The target is the YCII-related domain-containing protein from Leptospirillum ferrooxidans.

Target sequence: MVLYTVVIRYAKSREEVGAVVESHRAYLDGFIENGMLLASGPLETGDGGILWVRANSRESLMEMIEGDPYSLSGVAEFSVLGFDVKKLAPGMVSTLSV

Starting nanobody, numbered sequentially along the chain: QVKLEESGGGLVQAGRSLRLSCAASEHIDSLFLMGWFRQAPGKERESVAVIIISKDVTSYADSVKGRFTISRDNAKKTLYLQMNSLKPEDTAVYYCAAGGKSDPRWDSWGQGTQVTVSS

Predicted complex (target, then binder):
């Protein structure tokens, strides 16, 4: 199984990012509901965020990123790290099986 | 899946305007996402404008902000892209795309309409 960690790094001022954050959150809400977005939240450093994504393909993930308001407005850059799951906590098995 | 058909493309002089239409097989308000994307020959596809339907929230690419406007007419099942102050850089095939409420992925795509902006 391959999961994706998407690292978001702000590329513009906090004011500029702040003007887009509500649109970004509204966009992500739909992907949370369909199970594609597993989790998201801000980086501890305050200069970006992380998405944990279960996507059918890297191409499907890149389409999700392409439509993100953060991507359209250029306020953030996205880095995608796919990894092969070799160890999984027992509680996560049932969550990812759905 | 919603069926989408774009129209309104053509050849237009720089500085002029064009309006694209996207006819959908169901009411726009039943969808989660709609948007316009474009692809010039030899380039990667890029997003132009996105609307999150339930929140009536719109977002625009920096390159088109202030010039292009996305809108919809739910009764006519149509999404629009008003393109003002067109530049040669706007030359591309324009695609309408949508995601449903139960599956918001960009899974529904039109066949595209060509927009060519002459200098």

All structures and outcomes here were computed, and none was checked by experiment.

The first variant, D103E in CDR3, was predicted to be tolerated, with no real change. Asp103 had only grazed the target's Asn34, while the longer glutamate hydrogen-bonded to target Asn56. Binder Pro104 also lost its contact with Asn34, and the starting design remained the running best.

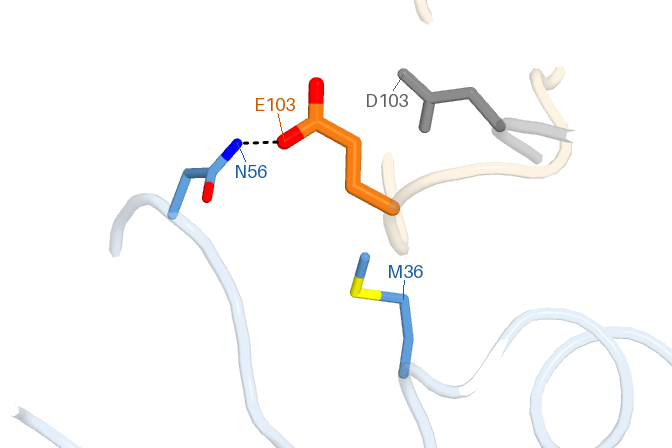
D103E near target Met36 and Asn56, with the old binder laid onto the new pose, the old side chain gray, the new one orange and target residues blue. Throughout, dashed lines are the polar contacts of just the one model drawn; the text follows the consensus of the predictions, so the two can differ.

R105P, also in CDR3, was predicted to be advantageous and became the running best. Arginine had made only glancing contacts, whereas proline nestled against target Phe31, Met36, Ser60, Glu63 and Met64. A compact ring probably suits this partly hydrophobic patch and may steady the loop. Binder Gly100 and Asp103 gained hydrogen bonds, though Trp106 lost one and Pro104 gave up some packing.

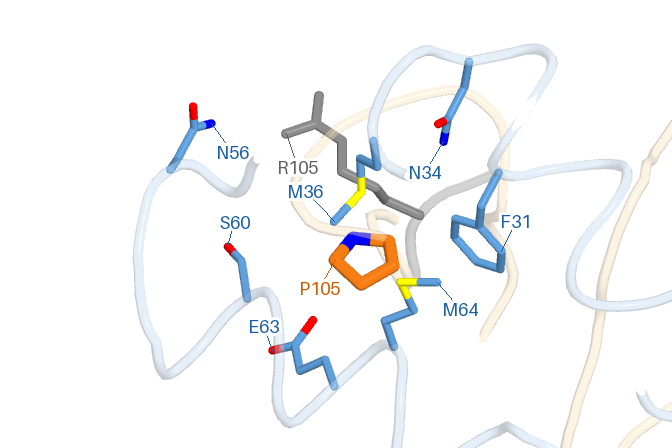
R105P among target Phe31, Met36, Ser60, Glu63 and Met64.

Tried on this new background, D103E was again predicted to be tolerated. Aspartate now hydrogen-bonded to target Ser60 and the backbone of target Asn56. Glutamate kept those bonds and added contacts nearby, but without benefit, so aspartate stayed.

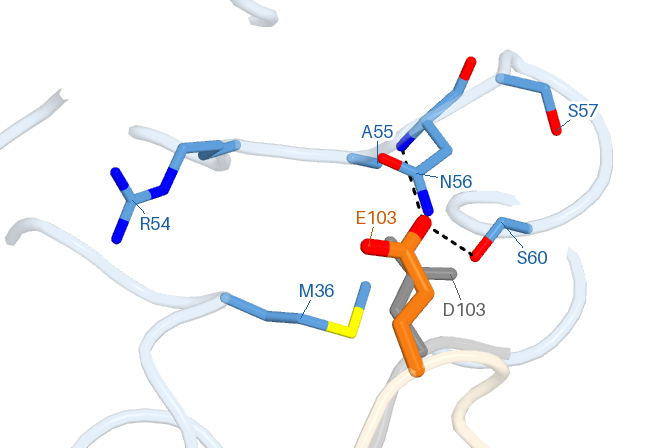
D103E beside target Met36, Ala55, Asn56 and Ser60.

Pairing P105R with W106L was predicted to be severely damaging. It removed both the proline and a tryptophan that lay against target Glu63 and Gly67. The variant could not be placed reliably on the target, so its contacts cannot apportion the blame.

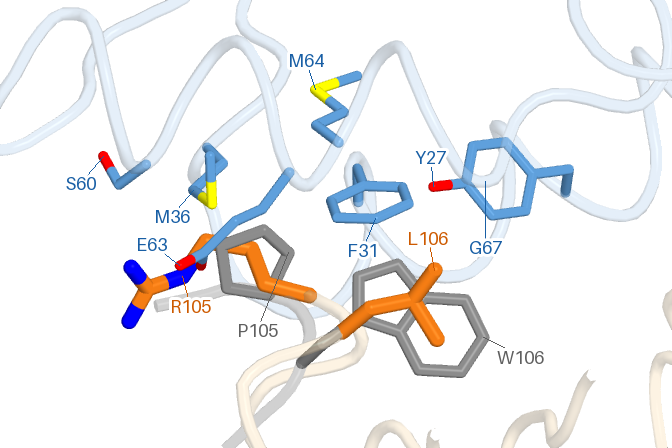
P105R and W106L with target Phe31, Met36, Glu63 and Gly67.

The CDR3 swap S102R was predicted to be advantageous and was carried forward. Serine had hardly reached the target, but arginine lay against target Gly35 and Met36 and hydrogen-bonded to the backbone of target Val98. Its reach apparently outweighed the nearby positive charge of target Arg54 and the loss of binder Gly100's hydrogen bond.

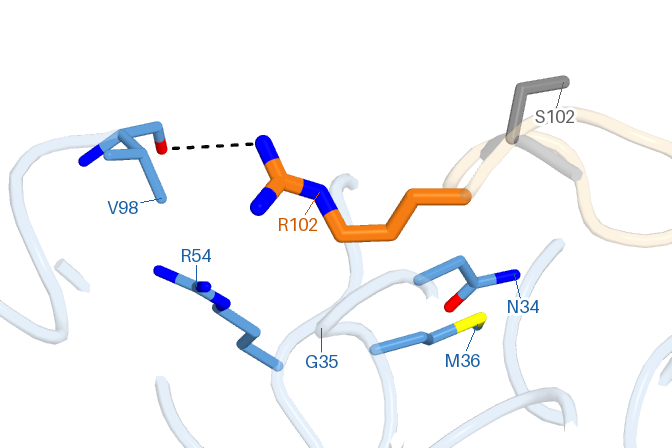
S102R near target Gly35, Met36, Arg54 and Val98.

D103Y was predicted to be damaging. Aspartate's hydrogen bonds to target Asn56 and Ser60 disappeared, and tyrosine merely brushed target Asn34. A bulky aromatic ring seems a poor substitute for a small carboxylate at this polar site.

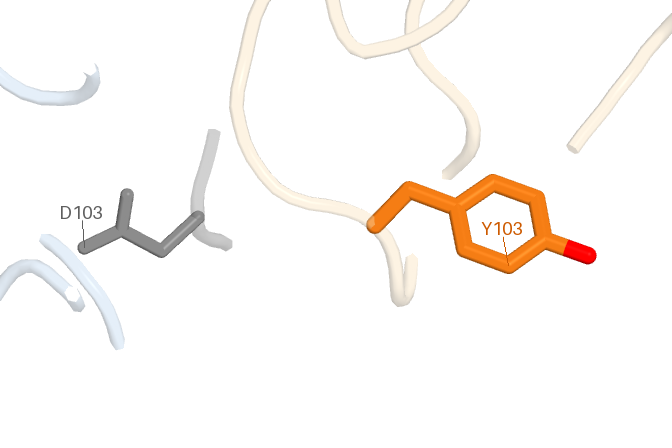
D103Y with the old binder laid onto the new pose and no target residue close enough to draw.

A lysine at the same position, D103K, was also predicted to be damaging. It found no lasting contact with the target. Unlike aspartate and glutamate, a charged lysine side chain cannot accept hydrogen bonds, which may be what this site requires.

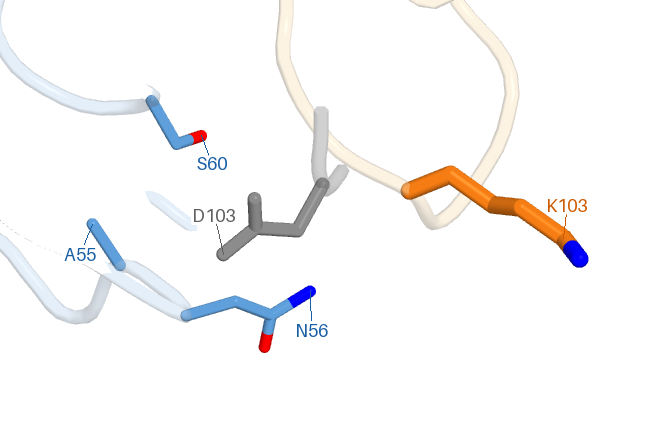
D103K with target Ala55, Asn56 and Ser60.

Combining S59K in CDR2 with D103K was predicted to be severely damaging. Lys59 kept serine's contact with target Pro69 and added target Val20, while Lys103 again forfeited the hydrogen bonds. The drop exceeded that of D103K alone, suggesting that S59K added a cost, though its contacts do not show why.

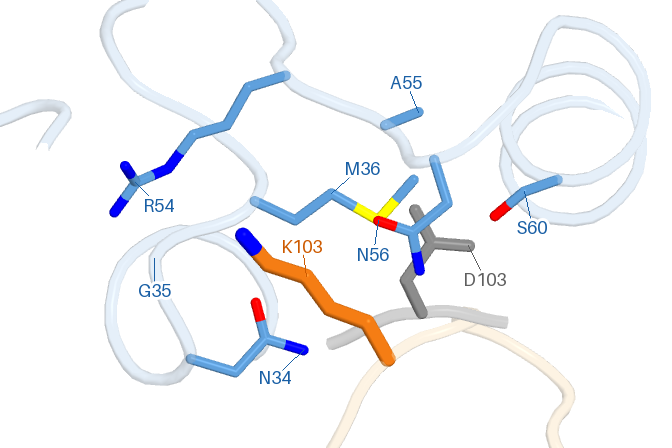
D103K in the double swap, with target Asn34, Ala55, Asn56 and Ser60.

Reversing a CDR2 charge with K55D was predicted to be damaging. Lysine had rested on target Ala26 and formed a salt bridge with target Asp29. Aspartate scarcely reached Ala26 and lost the bridge, as expected for a short side chain sharing Asp29's charge.

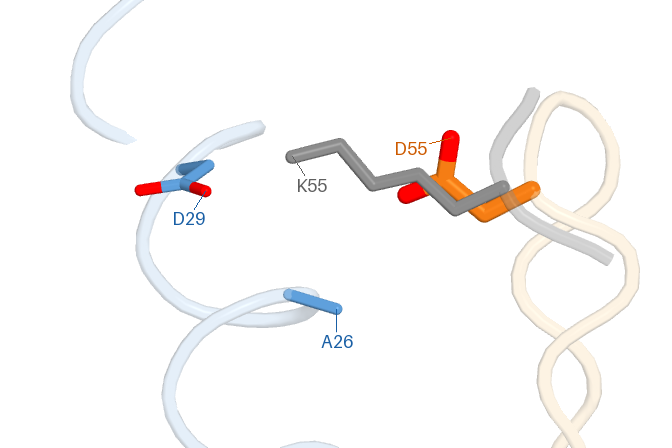
K55D beside target Ala26 and Asp29.

I52L, a conservative swap in CDR2, was predicted to be damaging. Both side chains leaned on target Tyr27, so the cost may lie in knock-on shifts. Binder Lys55 left target Ala26 and Asp29 for target Glu33, and binder Trp106 gained a backbone hydrogen bond but came away from target Gly67.

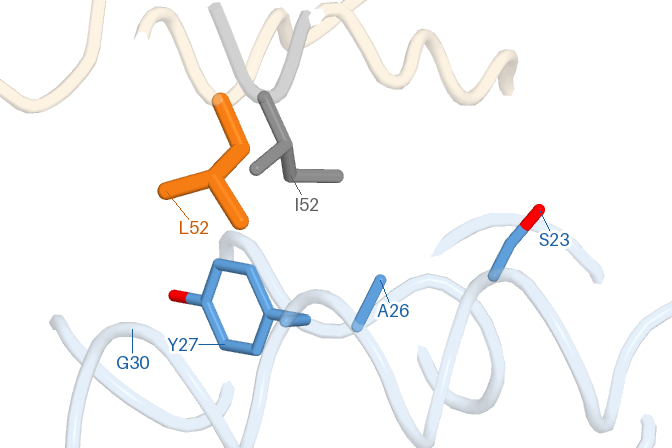
I52L with target Ser23, Ala26, Tyr27 and Gly30.

Together, V57L in CDR2 and K101G in CDR3 were predicted to be advantageous, and both entered the running best. Leu57 met target Glu22 where valine had met Ser23, while position 101 only skimmed the target before and after. Binder Phe32 and Ile52 gained packing, and Arg102 hydrogen-bonded to target Asn34, although Lys55 lost its salt bridge. Leucine's reach or glycine's flexibility could have helped, but neither swap was tried alone.

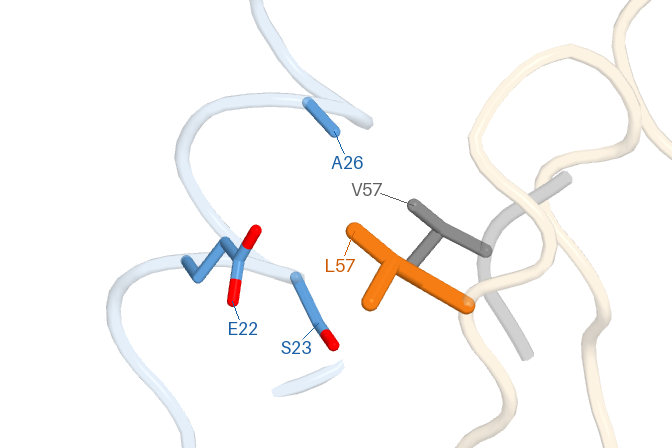
V57L near target Glu22, Ser23 and Ala26.

Trimming a side chain with I52V was predicted to be tolerated, leaving the running best unchanged. Valine kept isoleucine's contacts with target Ala26 and Tyr27 and gave up Ser23. Both residues branch next to the backbone and leucine does not, so shape may matter more than size here.

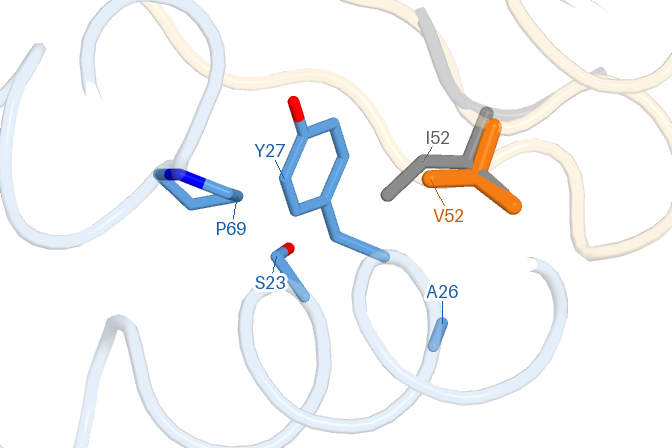
I52V with target Ser23, Ala26, Tyr27 and Pro69.

G101I was predicted to be damaging. Isoleucine, like glycine, made little contact itself, but its neighbors suffered: binder Arg102 lost its hold on target Asn34, and Asp103 lost a hydrogen bond to target Asn56. A stiff, branched residue may distort this stretch of CDR3.

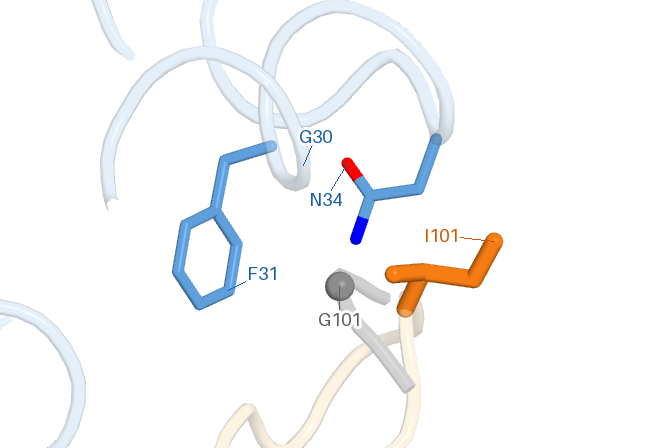
G101I near target Gly30, Phe31 and Asn34.

For W106S, the predicted effect was severely damaging. Tryptophan had covered target Glu63 and Gly67 and hydrogen-bonded to the Glu63 backbone, whereas the serine variant had no dependable binding position. Glycine leaves an exposed patch on a helix, which a broad ring can probably cover far better than serine can.

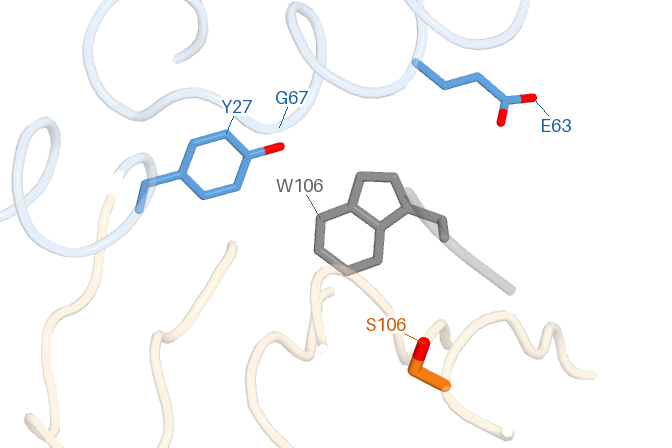
W106S laid onto the earlier design's pose, with target Tyr27, Glu63 and Gly67.

Adding a methyl group in CDR3 with G100A was predicted to be tolerated, and was not kept. Gly100 had by now regained its hydrogen bond to target Asn34, and alanine preserved it. That bond uses the binder's backbone, which may explain the indifference.

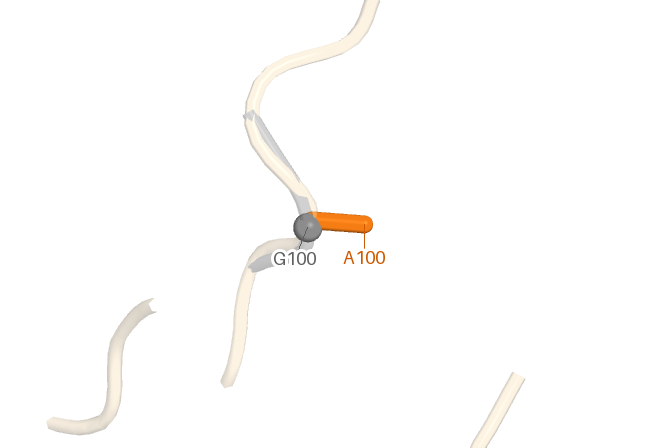
G100A, with no target residue near enough to be drawn.

D103P was predicted to be damaging. Proline still touched target Met36 but made none of aspartate's hydrogen bonds to target Asn56 and Ser60. Of the replacements tried here, only the one retaining a carboxylate had held level.

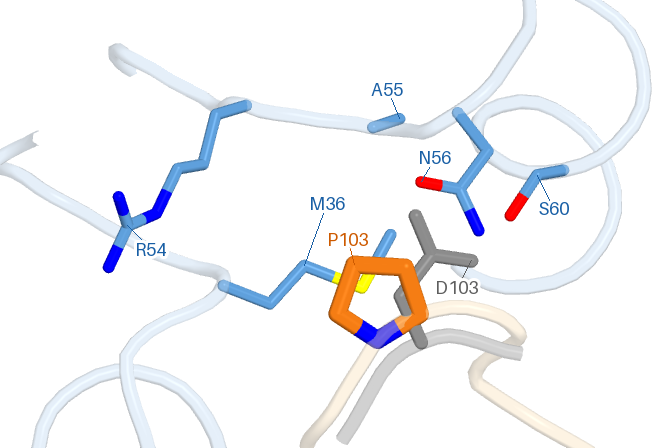
D103P beside target Met36, Asn56 and Ser60.

The swap P105V was predicted to be severely damaging. Valine kept proline's partners except target Ser60, while binder Arg45 lost its salt bridge to target Glu63 and Trp106 slipped off target Gly67. These changes look modest for so large a drop. With arginine also faring poorly here, proline's constraint on the backbone may be what counts.

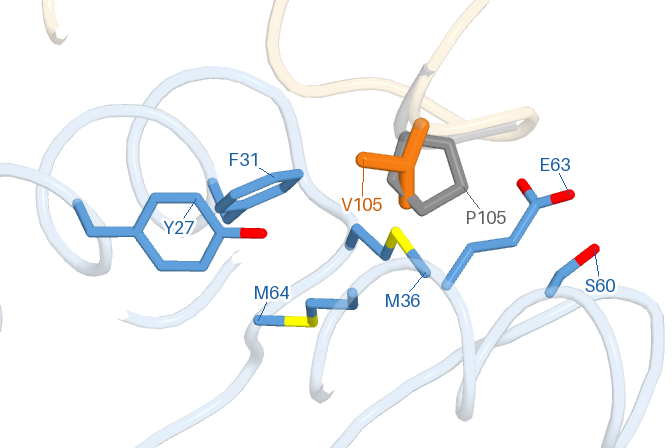
P105V among target Phe31, Met36, Ser60, Glu63 and Met64.

V50Y in CDR2, made alongside G101L, was predicted to be severely damaging. Val50 had sat against target Gly67 and Leu72, and Gly101 had only skimmed the surface. No trustworthy arrangement of the new complex emerged. Tyrosine may have crowded the interface or leucine disturbed CDR3, but their effects cannot be separated.

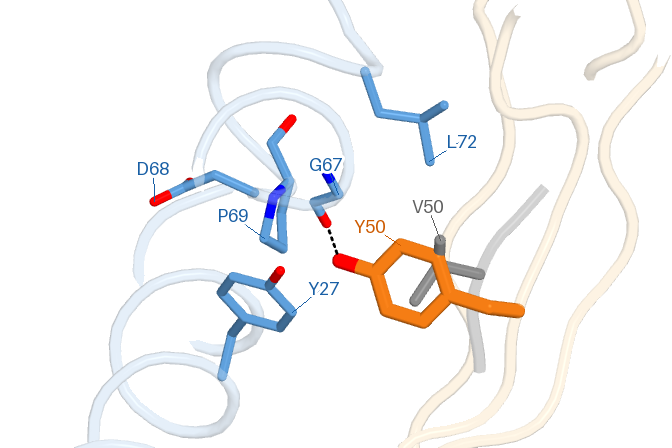
V50Y with target Tyr27, Gly67, Pro69 and Leu72.

The best design overall carried V57L, K101G, S102R and R105P. It was predicted to be far better than the start, with a confidently modelled interface.

Final sequence: QVKLEESGGGLVQAGRSLRLSCAASEHIDSLFLMGWFRQAPGKERESVAVIIISKDLTSYADSVKGRFTISRDNAKKTLYLQMNSLKPEDTAVYYCAAGGGRDPPWDSWGQGTQVTVSS

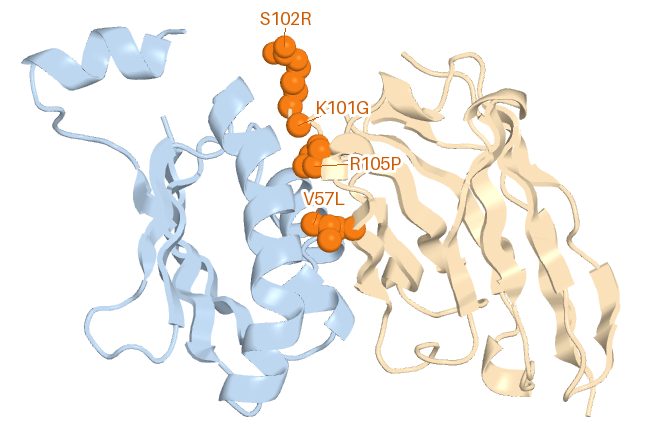
The final complex, with the target pale blue, the binder pale orange and the side chains changed by V57L, K101G, S102R and R105P as orange spheres.

Against this largely helical site, the predictions favored a precisely shaped CDR3. That meant proline at 105 against target Phe31, Met36 and Met64, tryptophan at 106 over target Glu63 and Gly67, and a carboxylate at 103 for target Asn56 and Ser60. Arginine was preferred to serine at 102, ending up at target Asn34. Glycine or alanine served at 100, and glycine was preferred to isoleucine at 101.

Elsewhere, the predictions favored isoleucine or valine at 52 against target Tyr27, and lysine over aspartate at 55, while Leu57 was supported only together with Gly101. The modelled interface also included binder Phe32 and Leu33 on target Tyr27 and Phe31, and framework salt bridges from Arg45 to target Glu63 and Glu66 and from Asp62 to target Lys12, though none of these was varied. The changes to avoid were losing Pro105, shrinking Trp106, removing the acid at 103, placing leucine at 52, and combining bulkier residues at 50 and 101.